The target is a bacterial protein containing a UPF0033 domain. Its binding site combines a loop with the faces of neighbouring helices.

Target sequence: MAEIKPDVIRDCKGMSCPLPVLHTKKAIDKMEVGQILKMETLDPASWGDLQAWVQRTGNEMVDMKREEGGVHIYYIKKLR

Starting minibinder, 75 residues: QNFSRDDIFIENYLKETGHHYFVFRKPDGTWFVMAAIKRKNGLEPRSVKRISEQIANDLVEWMREYVGNYFRARQ

This is the structural model for those sequences.
Amino acid sequence: MAEIKPDVIRDCKGMSCPLPVLHTKKAIDKMEVGQILKMETLDPASWGDLQAWVQRTGNEMVDMKREEGGVHIYYIKKLR
Amino acid sequence: QNFSRDDIFIENYLKETGHHYFVFRKPDGTWFVMAAIKRKNGLEPRSVKRISEQIANDLVEWMREYVGNYFRARQ
Repeated sequence: MAEIKPDVIRDCKGMSCPLPVLHTKKAIDKMEVGQILKMETLDPASWGDLQAWVQRTGNEMVDMKREEGGVHIYYIKKLR
Repeated sequence: QNFSRDDIFIENYLKETGHHYFVFRKPDGTWFVMAAIKRKNGLEPRSVKRISEQIANDLVEWMREYVGNYFRARQ
């Protein structure tokens, strides 16, 4: 139950897929291994797309949340 | 049906979700991303959205670098 403290935050609520995945990749590319990205989206397609991308790249989805207003929040740790 | 010979056609391979994304450029130089769902009878288009040239270039590079989509512009 520890609060996750992200190192990088990206707001993609105004974007439709696959743009949130692209922006996640761009953010991760600029991060150091071990850092955590917080990503916010509204497009429900992101729920599956980001999981697939994280799995395929060998990174880690630390947490995923659905919040009020349809906002989806992802915490992604760079491992590679 | 107005694809140029320089169109780029790249499919995102997120088969785990059934989501397919294609990036292409029309003859007038405008860029688009198409979302489609793969069905057993072929692809069902869901949306086409105009994107900036910078976003299109980033998507093409991401898809070429990361996913096993080696589709290149053939036209």

All structures and binding outcomes here are computational predictions, and none has been measured.

On the target, the loop from Met15 to Pro18 leads into a helix bearing nonpolar Leu19, Val21 and Leu22, followed by Lys25 and Lys26. Another helical stretch presents Ala45, Gly48, Asp49, Ala52, Trp53 and Arg56. The binder lays its helix across target Leu22 and Trp53, while its first two strands and their connecting loop cover the area around target Asp49. Each mutant is made from and compared with the reference, the best design so far, which is initially the starting sequence.

## Mutant 1

Lys49Gln + Trp62Phe is predicted to bind far better than the starting design. On the binder's fourth strand, Lys49 rests against target Ser16. Gln49 keeps that contact, adds a hydrogen bond to the Ser16 backbone and reaches target Leu19. In the binder's helix, the smaller Phe62 gives up target Pro18 but still fits against Val21, Leu22, Lys25 and Trp53. Binder Glu16 also loosens from target Ala52.

Either the new hydrogen bond or the more compact ring could explain the gain. Both replacements are carried forward in the new reference.

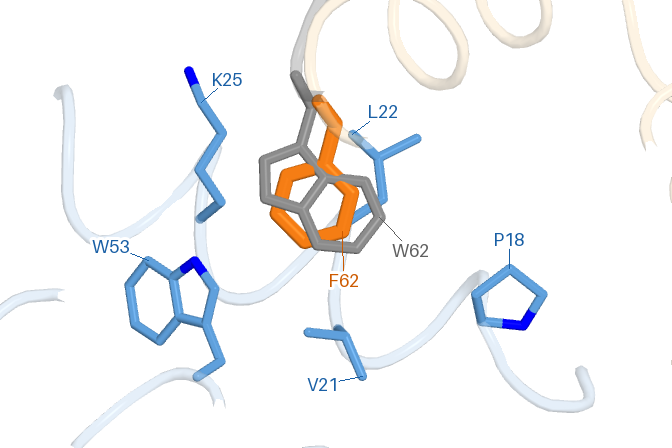
Trp62Phe beside target Pro18, Val21, Leu22, Lys25 and Trp53, with the old side chain gray, the new one orange and target residues blue. In every panel, a dashed line is a polar contact in that particular model; only those that persist from model to model count as bonds in the text.

## Mutant 2

Ile55Asp scores below the reference. Ile55, in the binder's helix, lies against target Leu22, whereas the aspartate meets Leu19. Binder Glu16 regains its contact with target Ala52. A carboxylate is costly to pull out of water, and leucines offer it no polar partner, which probably accounts for the decline.

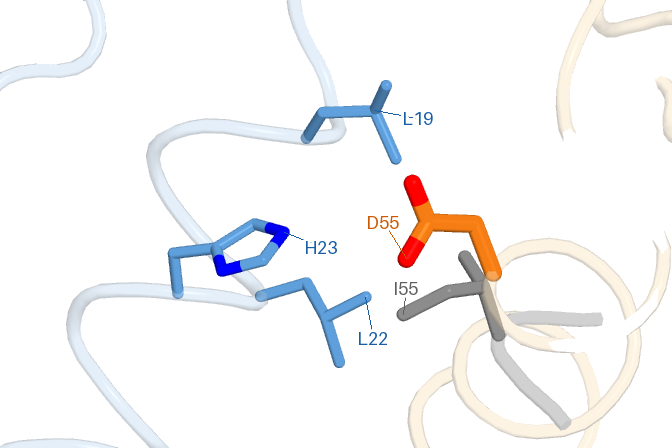
Ile55Asp with target Leu19, Leu22 and His23.

## Mutant 3

With Glu16Tyr + Arg46Ile, predicted affinity is far lower. Binder loop residue Glu16 only grazes target Ala52, while tyrosine settles against both Gly48 and Ala52. However, binder His19 loses target Ala45 and its hydrogen bond to Asp49, and binder Tyr21 sits less snugly against Asp49. The bulky ring may gain its contacts at its neighbours' expense. Position 46, on the fourth strand, has no lasting target contact with either side chain, but an indirect effect remains possible.

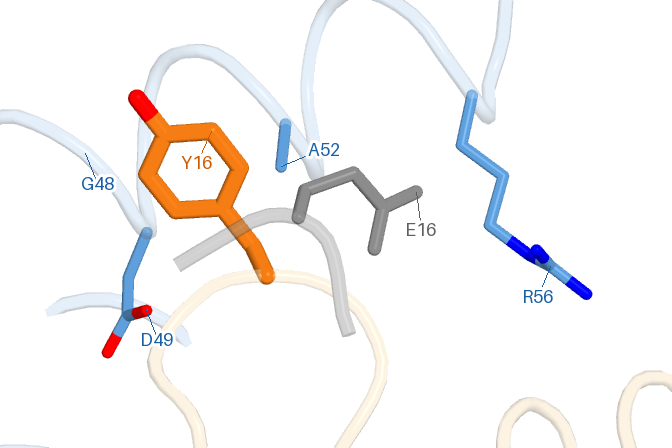
Glu16Tyr with target Gly48, Asp49, Ala52 and Arg56.

## Mutant 4

His19Arg is predicted to bind far worse. On the binder's second strand, His19 touches target Ala45 and hydrogen bonds to Asp49. Arginine retains only the Ala45 contact. A positive charge near an aspartate looks attractive, but hydrogen bonds depend on distance and direction, and the longer side chain apparently cannot reproduce the histidine's geometry.

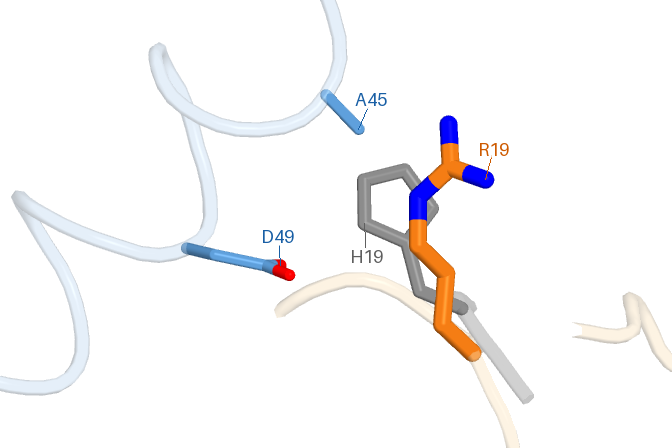
His19Arg with target Ala45 and Asp49.

## Mutant 5

Leu14Lys + His19Arg scores below the reference. Leu14, on the binder's first strand, covers target Asp49 and Ala52, whereas lysine merely brushes Asp49. Arg19 holds neither of the histidine's contacts, although binder Met63 picks up target Pro18. Neither new positive charge forms a salt bridge with Asp49, suggesting that fit matters more than charge here. The drop is milder than with His19Arg alone, for reasons the contacts do not settle.

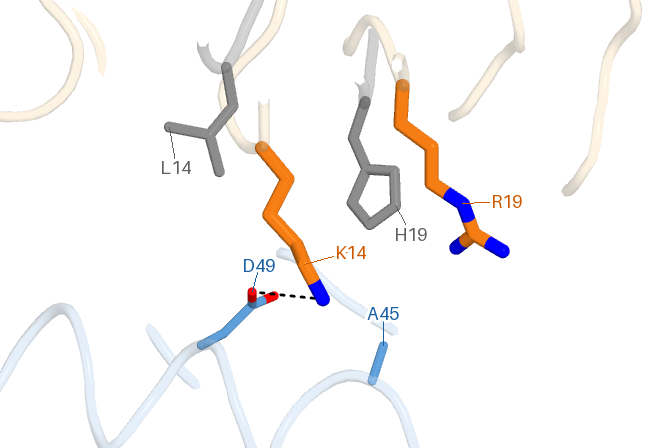
Leu14Lys + His19Arg with target Ala45 and Asp49, the old binder superimposed on the new pose.

## Mutant 6

Predicted affinity is lower for Glu16Asp + Ile55Val. Each replacement preserves the side chain's chemistry while removing one carbon. In the binder's loop, Asp16 loses even the faint contact with target Ala52. In its helix, Val55 only skims target Leu19 and Leu22, where isoleucine sits firmly on Leu22. Shorter reach is a plausible cause at either position.

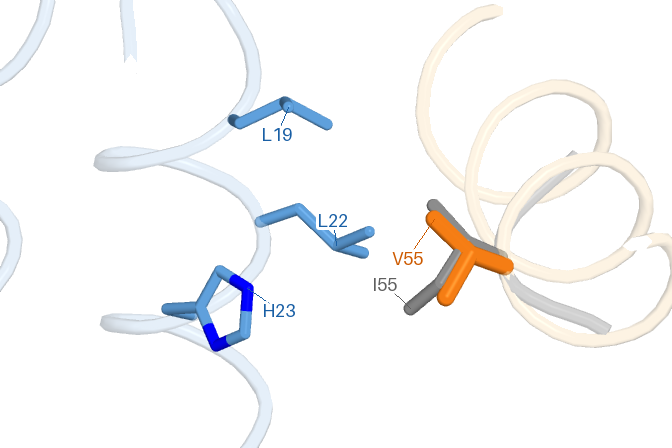
Ile55Val with target Leu19, Leu22 and His23.

## Mutant 7

Tyr21Phe + Leu43Ile is predicted to bind worse. Tyr21, on the binder's second strand, spans two parts of the site, lying against target Cys17 and Pro18 while touching and hydrogen bonding to Asp49. Phenylalanine keeps the loop contacts but loses Asp49. Position 43, on the fourth strand, has no stable target contact before or after, so the missing hydroxyl is the likelier cause, though this pair cannot establish it.

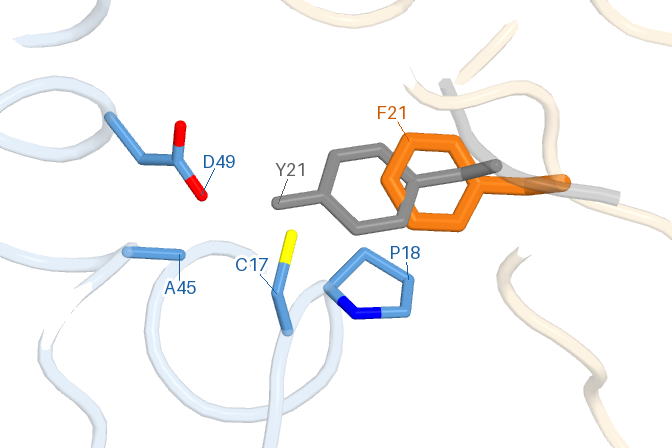
Tyr21Phe with target Cys17, Pro18, Ala45 and Asp49.

## Mutant 8

Glu16Lys + Asn69Asp scores below the reference. Binder Lys16 lacks the glutamate's light touch on target Ala52, and position 69, on the fifth strand, engages the target in neither form. Binder Tyr21 also loses its close fit against target Asp49. Reversing the charge at position 16 may be unfavorable near target Arg56, but the two replacements are not separated here.

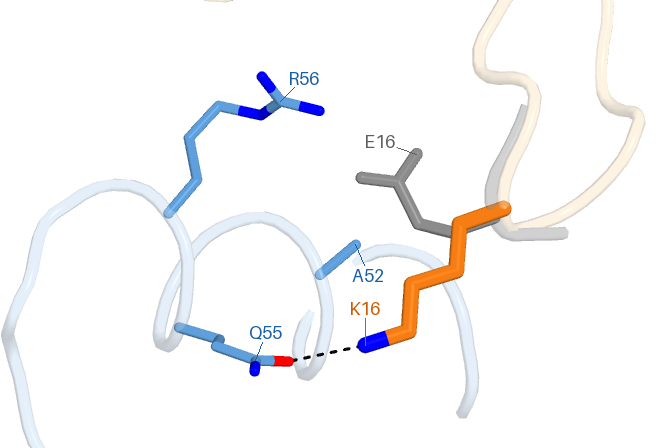
Glu16Lys with target Ala52, Gln55 and Arg56.

## Mutant 9

Tyr21Phe alone has lower predicted affinity than the reference. The binder's ring again stays on target Cys17 and Pro18 while losing its contact and hydrogen bond with Asp49. Since the hydroxyl is the only chemical difference, this mutant supports the inference that its bond to the aspartate helps hold the interface together.

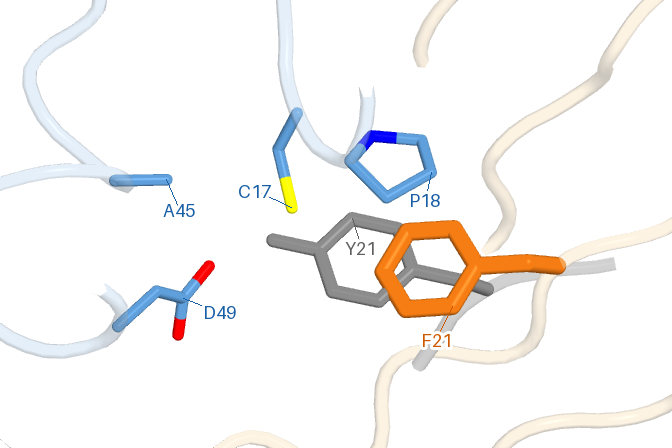
Tyr21Phe as a single replacement, with target Cys17, Pro18, Ala45 and Asp49.

## Mutant 10

Phe22Tyr + Gln49Arg is predicted to bind far worse. Binder Gln49 hydrogen bonds to the backbone of target Ser16 and rests on Ser16 and Leu19, but arginine manages only a glancing contact with Ser16. Neither ring at position 22, on the second strand, makes a persistent target contact. Losing the well-placed glutamine amide seems the main cost, although Tyr22 could affect the binder's own structure.

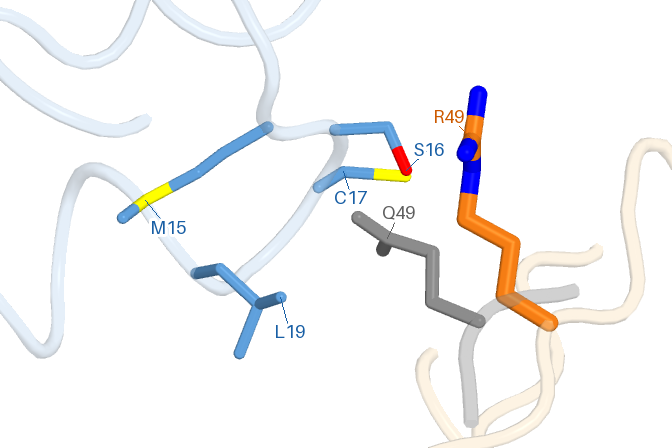
Gln49Arg with target Met15, Ser16, Cys17 and Leu19.

## Mutant 11

Ile10Ala scores above the reference. Position 10 lies on the binder's first strand, and neither isoleucine nor alanine is in regular contact with the target, so its contacts do not explain the gain. The smaller side chain might change how the strand settles. Ala10 joins Gln49 and Phe62 in the new reference.

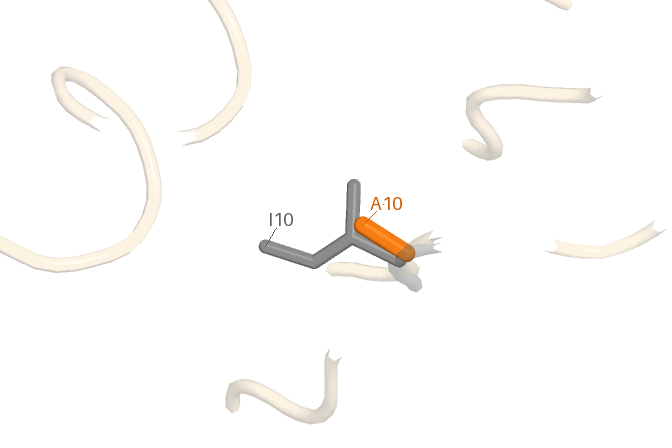
Ile10Ala, with no target residue near enough to be drawn.

## Mutant 12

For Leu14Asn + Arg46Ala, predicted affinity is far lower. In this reference, binder Leu14 leans on target Asp49. Asparagine leaves it and only grazes Ala52 and Arg56, while binder Thr17 loses target Gly48. Leucine's nonpolar bulk may help seat the strand and the adjoining loop. Binder position 46 again has no lasting target contact in either form, but its share of the loss is unknown.

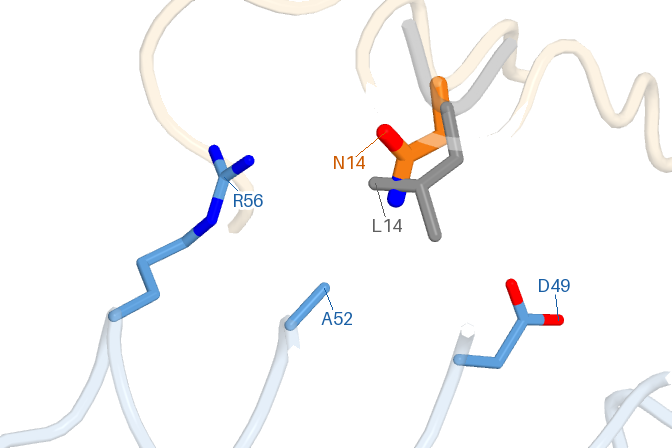
Leu14Asn with target Asp49, Ala52 and Arg56.

## Mutant 13

Glu16Lys alone is predicted to bind worse. In the current reference, binder Glu16 forms a salt bridge with target Arg56. Lysine finds no stable partner, and neighbouring binder Thr17 loses both its contact with target Gly48 and its hydrogen bond to Asp49. Exchanging attraction for repulsion probably unsettles the loop.

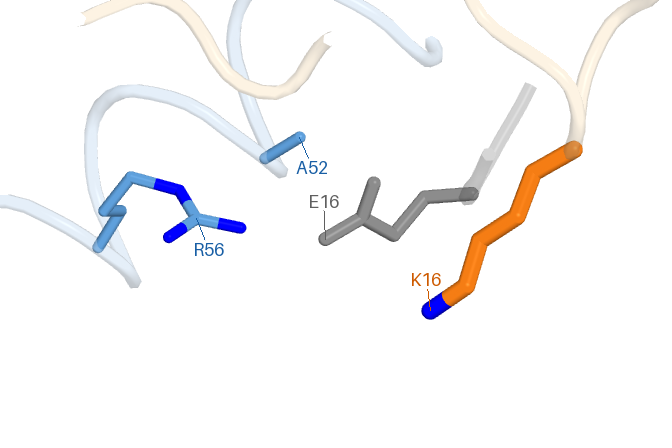
Glu16Lys with target Ala52 and Arg56.

## Mutant 14

Ile51Thr + Leu59Gly scores far below the reference. Before the change, binder loop residue Ile51 covers target Leu19, and Leu59 in the binder's helix sits against Pro18 and Leu22. The mutant cannot be placed reliably on the target, so its contacts are unknown. Both replacements remove nonpolar surface, and glycine also tends to destabilize helices, so either effect could contribute.

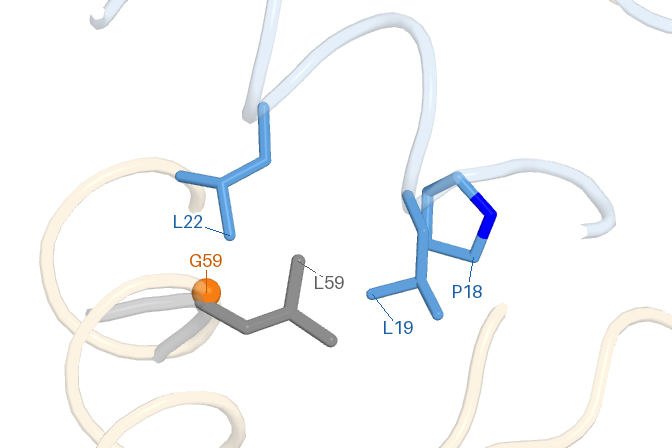
Leu59Gly with target Pro18, Leu19 and Leu22, the mutant superimposed on the reference pose.

## Mutant 15

Predicted affinity is lower with Ser47His + Gln49Asn. Both positions lie on the binder's fourth strand. His47 makes fuller contact with target Ser16, where serine only brushes Ser16 and Cys17. Asn49, however, loses the backbone hydrogen bond and target Leu19, scarcely reaching Ser16. Binder Val33 and Ile51 also lose Leu19. Asparagine offers the same amide as glutamine on a shorter arm, which suggests that reach matters here.

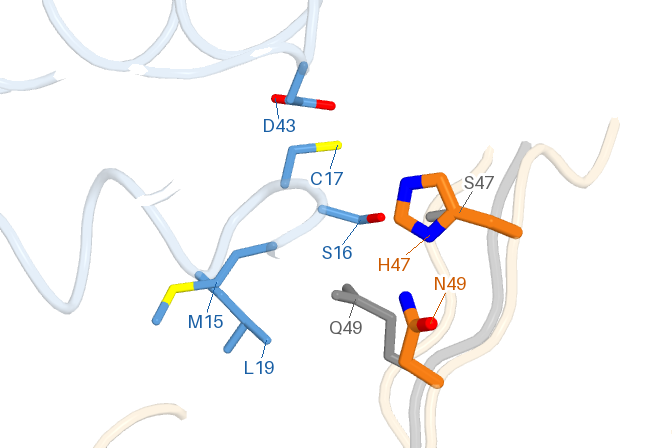
Ser47His + Gln49Asn with target Met15, Ser16, Cys17, Leu19 and Asp43.

## Mutant 16

Tyr21Met + Ile51Gly is predicted to bind far worse. Binder Met21 keeps target Pro18 but loses Cys17 and Asp49, including the hydrogen bond, and Gly51 has no side chain to cover target Leu19. Elsewhere, binder Val33 leaves Pro18, binder Ala35 and Tyr66 meet target Cys17 and Arg56 respectively, and binder Ser47 hydrogen bonds to the Cys17 backbone. These scattered gains apparently cannot make up for the lost contacts.

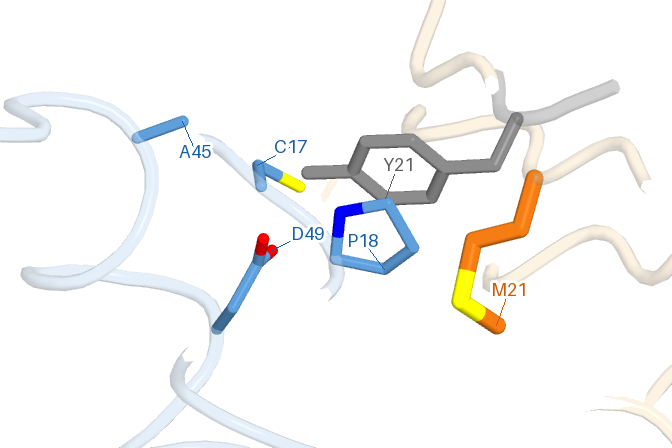
Tyr21Met with target Cys17, Pro18, Ala45 and Asp49.

## Mutant 17

Tyr21Val + Asp58Ile scores far below the reference. Of the tyrosine's target partners, Val21 retains only Pro18. In the binder's helix, Ile58 still touches target Leu22 but cannot form the aspartate's salt bridge with Lys26. Binder His19 shifts to target Cys17, giving up Ala45 and its hydrogen bond to Asp49, and binder Thr17 loses target Gly48. Polar links break on both target helices, and either loss may drive the decline.

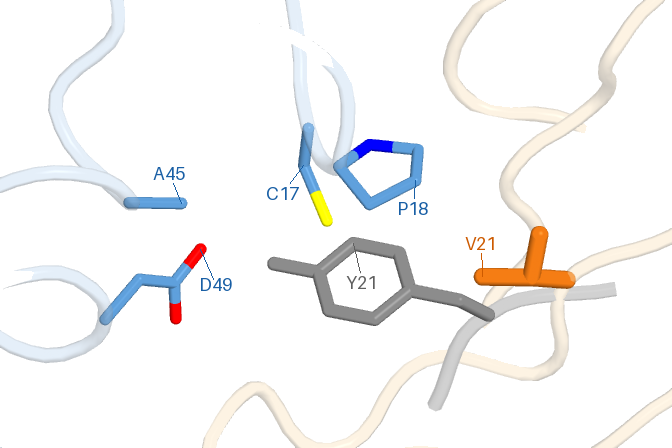
Tyr21Val with target Cys17, Pro18, Ala45 and Asp49.

## The final design

The best design in the series is mutant 11, which carries Ile10Ala + Lys49Gln + Trp62Phe. It is predicted to bind far better than the start, and its interface is modelled with confidence.

Final sequence: QNFSRDDIFAENYLKETGHHYFVFRKPDGTWFVMAAIKRKNGLEPRSVQRISEQIANDLVEFMREYVGNYFRARQ

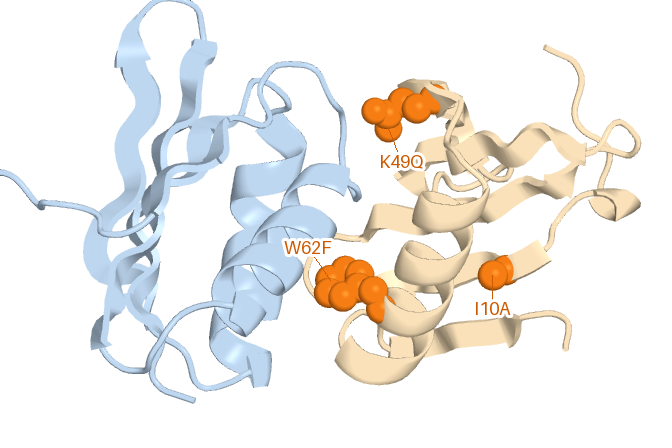
The final complex, with the target pale blue, the binder pale orange and the side chains from Ile10Ala + Lys49Gln + Trp62Phe as orange spheres.

## What this target wants from a binder

Around target Asp49, the predictions favor well-placed hydrogen bonds from binder Thr17, His19 and Tyr21, with nonpolar Leu14 alongside. Single replacements support histidine at 19, the tyrosine hydroxyl at 21, and glutamate over lysine at 16, near target Arg56. Binder Asn69 also hydrogen bonds to that arginine in the final model.

Across target Pro18, Leu19 and Leu22, they favor nonpolar cover from binder Val33, Ile51, Ile55 and Leu59, with aromatic Phe62 extending to target Val21 and Trp53. At the edges, binder Gln49 reaches the backbone of target Ser16, and binder Asp58 pairs with target Lys26. Most of these preferences rest on paired replacements or modelled contacts alone, so they are less certain. Away from the interface, alanine is favored over isoleucine at binder position 10.

The predictions argue against adding positive side chains simply because Asp49 is negative, placing a carboxylate against the target's leucines, shrinking the nonpolar side chains that cover them, or changing the length of a side chain whose hydrogen bond already fits.